The target is a YbjN domain-containing protein from Bifidobacterium.

Target sequence: MMDIEDMTNANDGAAALRALVENSLDSEGLTYMDNPDEGTIVYDIDLSLAVGPVNVVIWVESGRIGVGAVSSFACDPTDRETMLALAEYVCRVNAGLDLGGFHLGFDDGDVWYWNVLLTGGGNPSRELIQQTVFTPCLMWKRYGDGFLKVATGTCTPEEAVAEAETPHADDDER

Starting binder: GESAEELIEKIIKLIEKIPKLIESIIKVFEEMIEDADDDDDDDSGKKTRRVQIRIFIKKLYYLFQMLEILRELIEELIELLQ

Every effect described here comes from a computer's assessment of a predicted structure, not from measurement.

## Variant 1

Q: What does Lys59Arg, in the binder's second helix, do to the starting design?

A: It scores far above the start and becomes the running best. Lysine only grazes the target's Asp76 and Pro77, whereas arginine rests against Pro77. Its broad, flat tip probably suits this loop better.

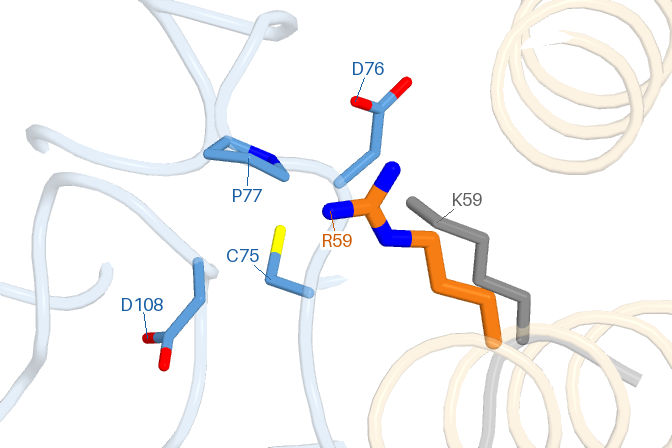
Lys59Arg near target Asp76 and Pro77, with the old side chain gray, the new one orange and target residues blue. Each close-up shows one of several predicted models, with close polar atoms joined by dashes; the text goes by what most predictions agree on, which may be fewer bonds.

## Variant 2

Q: How do Leu14Lys in the first helix and Gln65Glu in the second fare?

A: The pair scores far below the running best. Leu14 had packed against target Thr152, and Gln65 against target Leu148. Adding charge at these contacts may be costly, but the model cannot place this binder reliably, so the cause is uncertain.

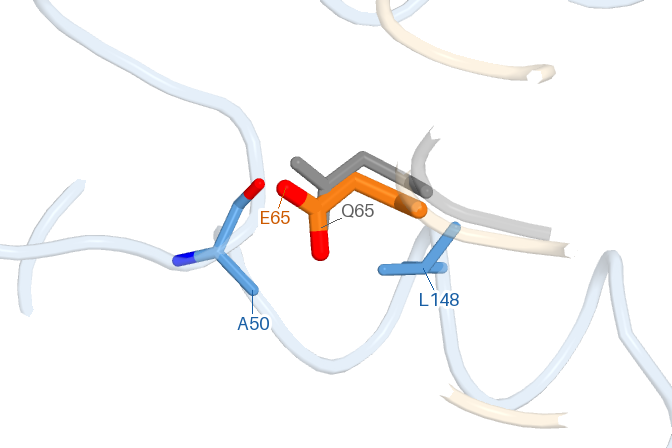
Gln65Glu beside target Ala50 and Leu148.

## Variant 3

Q: What happens with Lys58Gly, in the second helix?

A: The variant scores about level with the running best and is not kept. Lysine's contacts, including a salt bridge to target Asp110, give way to a backbone-to-backbone hydrogen bond with target Ala74. Binder Arg54 and Ile55 gain packing, while Lys10 and Lys17 lose contacts. The gains and losses seem to cancel.

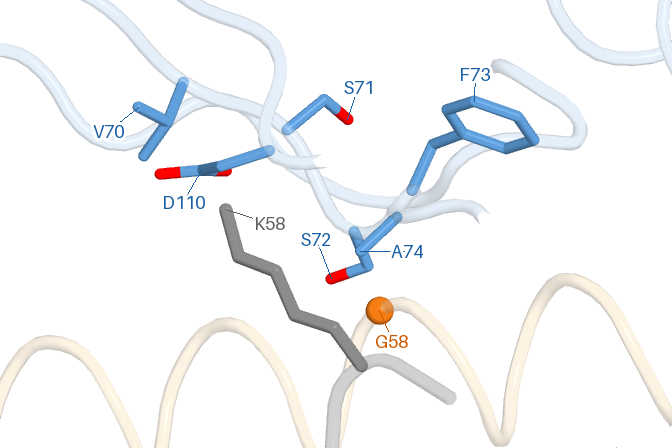
Lys58Gly near target Ser72, Ala74 and Asp110.

## Variant 4

Q: What follows from combining Lys13Arg, Lys58Tyr and Arg59Pro?

A: Predicted affinity falls sharply, and no dependable pose emerges. The mutations alter Lys13's salt bridge partner role with target Glu81, replace the lysine that paired with target Asp110, and remove the arginine at target Pro77. Proline tends to disrupt helices, but its share of the loss is unknown.

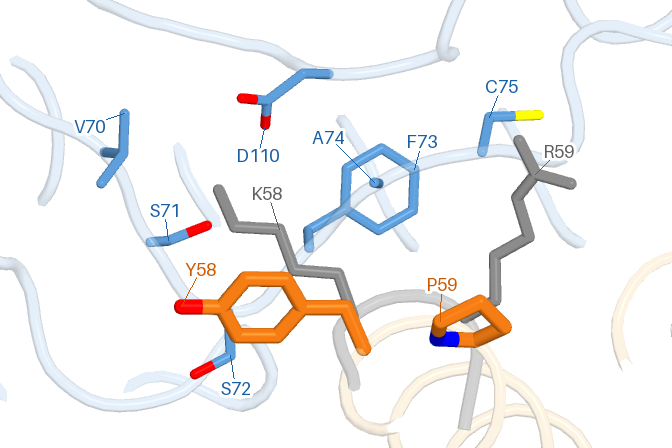
Lys58Tyr and Arg59Pro, overlaid on the earlier pose, near target Ser72, Ala74 and Asp110.

## Variant 5

Q: What does Gln65Glu do alone?

A: It is expected to reduce affinity. Glutamate still lies against target Leu148 and also meets Ala50, but binder Tyr61 loses its hydrogen bonds to the backbone of target Ala50 and Gly52. A negative charge probably sits poorly in this largely nonpolar spot.

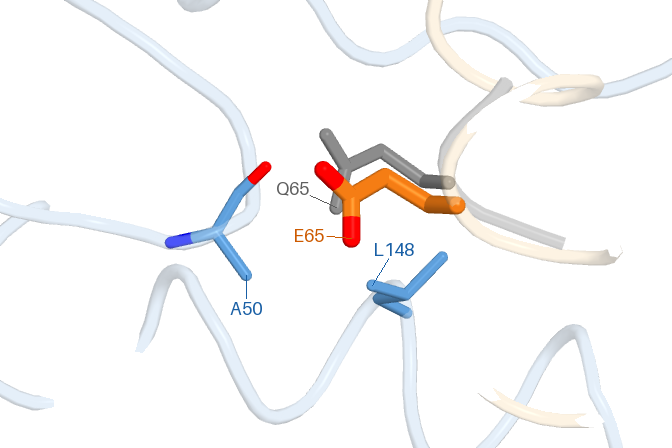
Gln65Glu with target Ala50 and Leu148.

## Variant 6

Q: How does Tyr61Asn, in the second helix, compare?

A: Predicted affinity is essentially unchanged, and the running best stays. Tyrosine hydrogen-bonds to the backbone of target Ala50 and Gly52, while the shorter asparagine bonds to that of Ser72. Binder Ser24, Ile55 and Arg59 gain packing, perhaps making up for the missing ring.

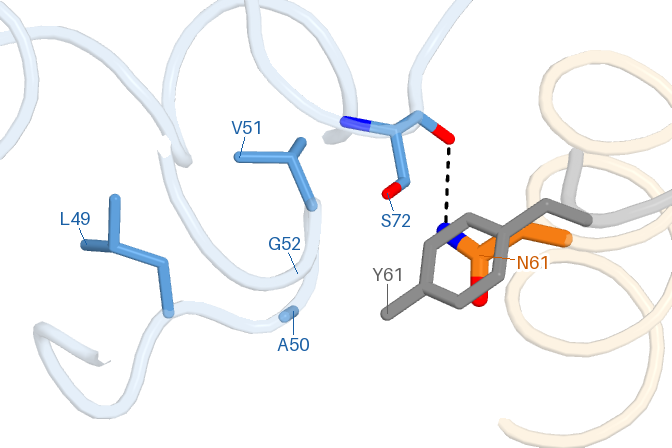
Tyr61Asn near target Ala50, Gly52 and Ser72.

## Variant 7

Q: What is the effect of Leu14Tyr, Ser24Tyr and Lys58Asn?

A: Together they score far below the running best, with the binder's placement uncertain. Bulky rings replace the leucine at target Thr152 and the serine that hydrogen-bonded to target Asp76, possibly crowding both. Asn58 also lacks the charge to pair with target Asp110. The effects cannot be separated.

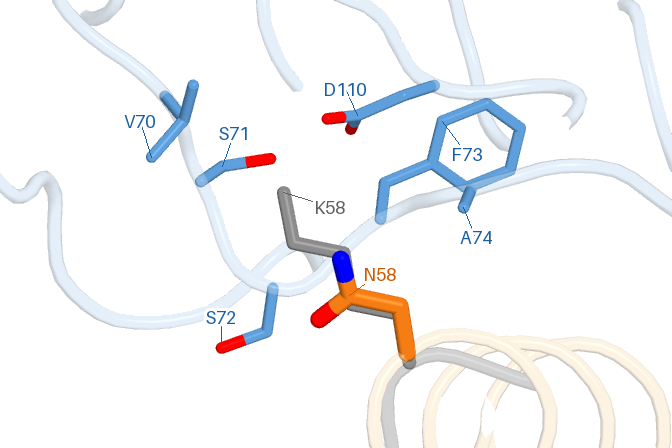
Lys58Asn, overlaid on the earlier pose, near target Ser72, Ala74 and Asp110.

## Variant 8

Q: How do Lys17His and Lys20Asn, both in the first helix, perform?

A: They are expected to reduce affinity greatly, and the model settles on no clear arrangement. Lys17 had formed a salt bridge with target Asp79 and hydrogen bonds with Thr82 and the Ala151 backbone, while Lys20 only brushed target Asp76. Losing reach and positive charge beside this acidic loop is a plausible cause.

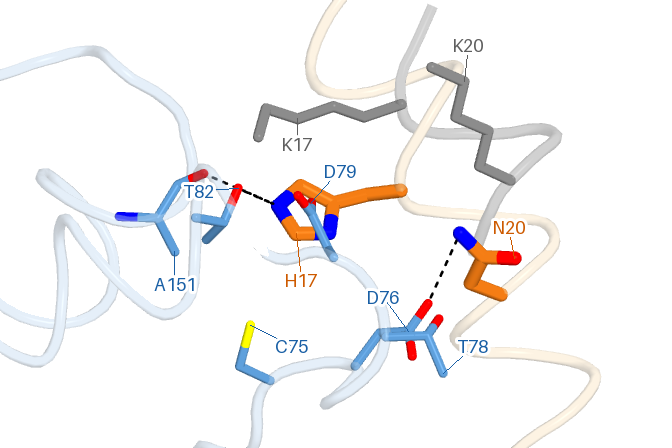
Lys17His and Lys20Asn near target Asp76, Asp79, Thr82 and Ala151.

## Variant 9

Q: What comes of Lys20Arg, Val51Lys and Tyr61Asn together?

A: This variant scores above the running best and replaces it. Arg20 hydrogen-bonds to target Thr78 and lies against Asp79. The binder's Val51 had no lasting contact, but Lys51 forms a salt bridge with target Asp108. Asn61 bonds to the backbone of target Val51 and Ser72. Since Tyr61Asn alone was neutral, the new basic side chains may supply the gain, though neither is tested singly.

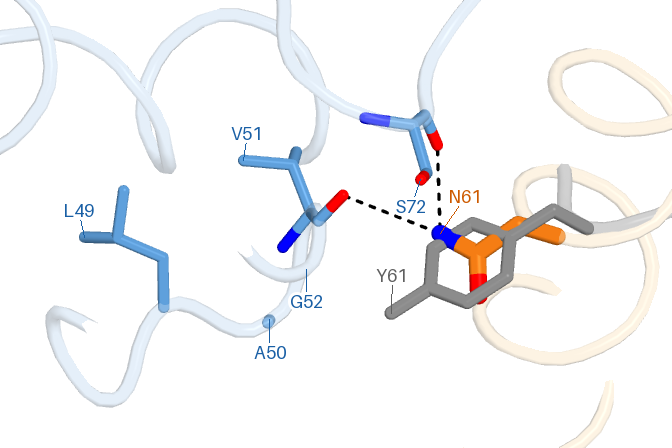
Tyr61Asn beside target Val51, Gly52 and Ser72.

## Variant 10

Q: Where do Leu21Phe and Arg59Lys leave the design?

A: It scores far below the running best and has no trustworthy pose. Arg59 had packed against target Ala74 and Pro77 and hydrogen-bonded to the backbone of Cys75 and Asp108. The drop fits the earlier preference for arginine, although a larger ring at binder position 21, where leucine skimmed target Asp76, may contribute.

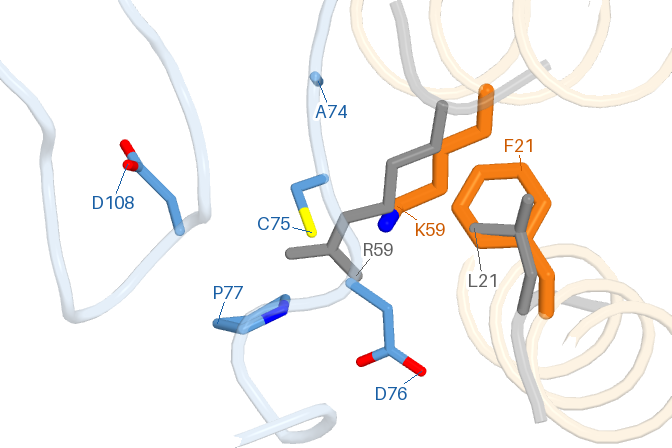
Arg59Lys and Leu21Phe near target Ala74, Asp76, Pro77 and Asp108.

## Variant 11

Q: What do Lys51Ala and Ile55His do in the second helix?

A: The pair is expected to reduce affinity. Alanine cannot make the salt bridge to target Asp108, and histidine touches Asp108 but loses isoleucine's packing against Asp110. Either change could loosen the hold on this acidic patch.

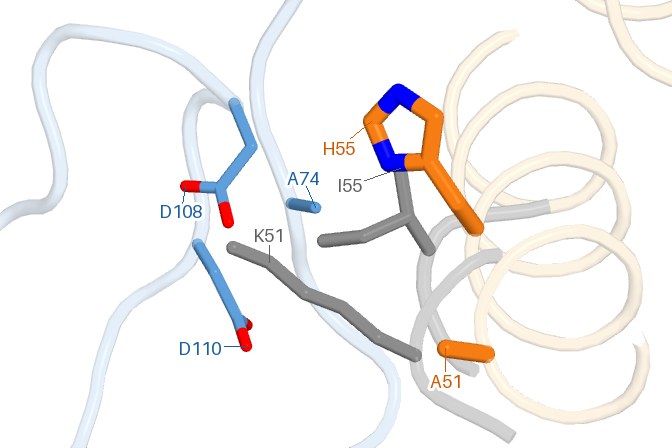
Ile55His and Lys51Ala near target Asp108 and Asp110.

## Variant 12

Q: How does Ser24Thr, in the first helix, fare?

A: It scores below the running best. Serine sits against target Asp76, whereas threonine meets Thr78, and binder Arg59 loses its contacts with target Ala74 and Cys75. The added methyl group may nudge the binder out of position along this loop.

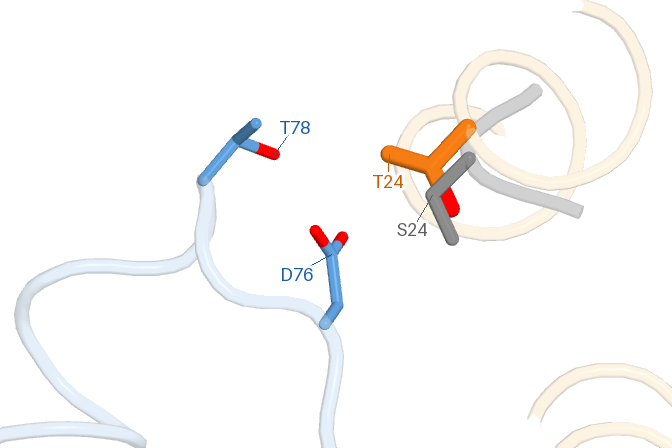
Ser24Thr with target Asp76 and Thr78.

## Variant 13

Q: What results from Lys17Arg, Asn61Arg and Tyr62Leu?

A: A large reduction in affinity is expected. Arg17 keeps lysine's contacts, but Arg61 loses asparagine's hydrogen bonds to the target backbone. Tyr62 had packed against target Phe73, Cys75, Leu148 and Ala151 and bonded to the Ala151 backbone, while leucine only skims this pocket. The changes at 61 and 62 are the likelier causes.

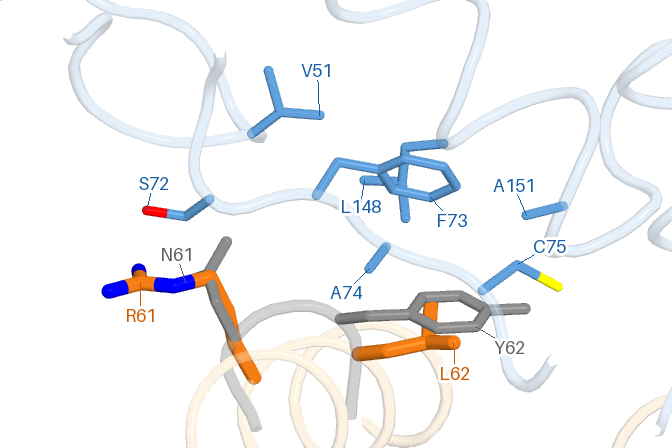
Tyr62Leu and Asn61Arg near target Ser72, Phe73, Leu148 and Ala151.

## Variant 14

Q: What does Tyr62Met do by itself?

A: It scores far below the running best. Methionine reaches target Phe73 and Leu148 but loses Cys75 and Ala151, including the hydrogen bond. Hydrophobicity alone seems insufficient in a pocket that tyrosine fills with a ring and anchors with a hydroxyl.

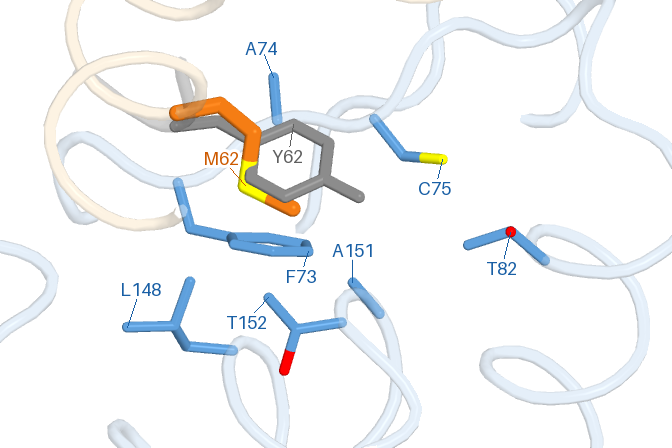
Tyr62Met among target Phe73, Cys75, Leu148 and Ala151.

## Variant 15

Q: How do Lys58Gly and Ile69Val, both in the second helix, compare?

A: They are expected to enhance affinity, and the variant becomes the running best. Gly58 again trades the salt bridge with target Asp110 for a backbone hydrogen bond with Ala74. Binder Lys51 now reaches Asp110 and Arg54 meets target Val70, suggesting a closer approach. Val69 keeps target Thr152 but leaves Leu148. Lys58Gly was neutral earlier, so the gain could reflect Val69, the mutations adopted since, or their combination.

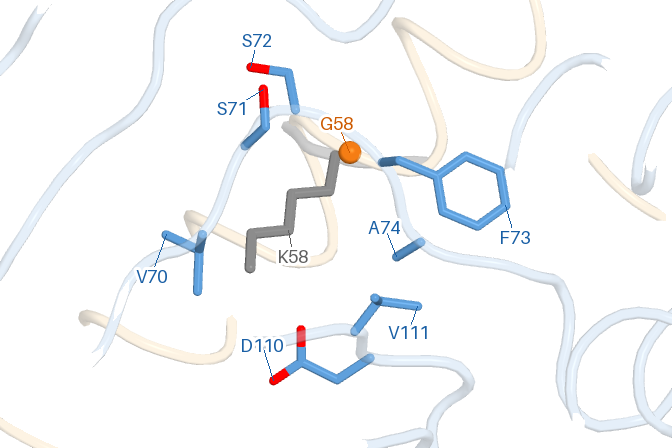
Lys58Gly near target Val70, Ala74 and Asp110.

## Variant 16

Q: What happens with Lys51Arg, Arg59Tyr and Tyr62Gln?

A: The variant scores far below the running best. Arg51 forms salt bridges with target Asp108 and Asp110, and Tyr59 lies along target residues 74 to 77. However, Gln62 loses target Phe73 and Ala151, and Gly58's backbone bond disappears. The new contacts apparently cannot offset these losses, consistent with Tyr62Met.

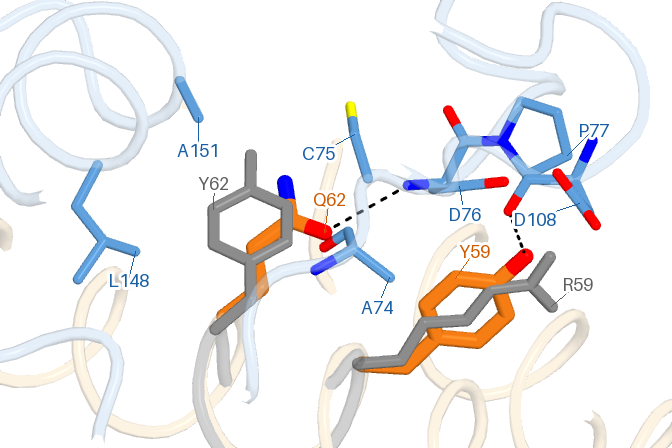
Tyr62Gln and Arg59Tyr near target Cys75, Asp76, Asp108 and Ala151.

## The final design

Variant 15 is the best overall and scores far above the start, with a confidently predicted interface. It carries Lys20Arg, Val51Lys, Lys58Gly, Arg59, Tyr61Asn and Ile69Val, with Arg59 coming from the first variant.

Final sequence: GESAEELIEKIIKLIEKIPRLIESIIKVFEEMIEDADDDDDDDSGKKTRRKQIRIFIGRLNYLFQMLEVLRELIEELIELLQ

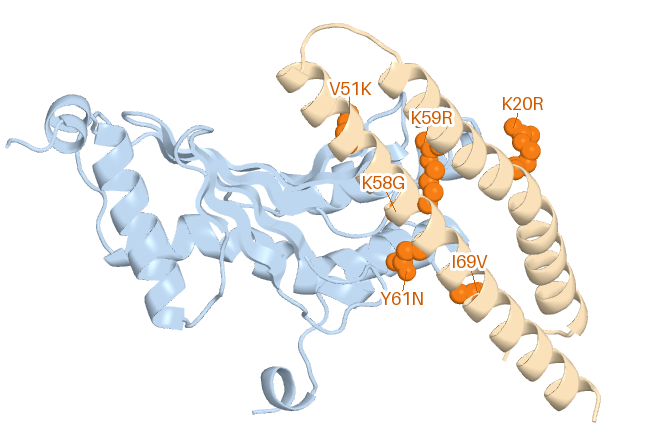
The final complex, with the target pale blue, the binder pale orange and the changed side chains as orange spheres.

## What this target wants

The predictions most clearly favor tyrosine at binder position 62, in the pocket formed by target Phe73, Cys75 and Ala151, and arginine at 59, bonding to the nearby target backbone. Single mutations also favor a small serine at 24 over threonine, and a neutral glutamine at 65 over glutamate.

Combined mutations give less certain support to lysine at 51 and isoleucine at 55, facing target Asp108 and Asp110, and to long basic side chains at 17 and 20, near the acidic loop. Leu14 and Val69 provide nonpolar packing against target Thr152. Glycine at 58 and asparagine at 61 bond to the target backbone and belong to improved combinations, though each is neutral alone.

The predictions argue against replacing Tyr62 or Arg59, enlarging Ser24, or putting negative charge beside target Leu148.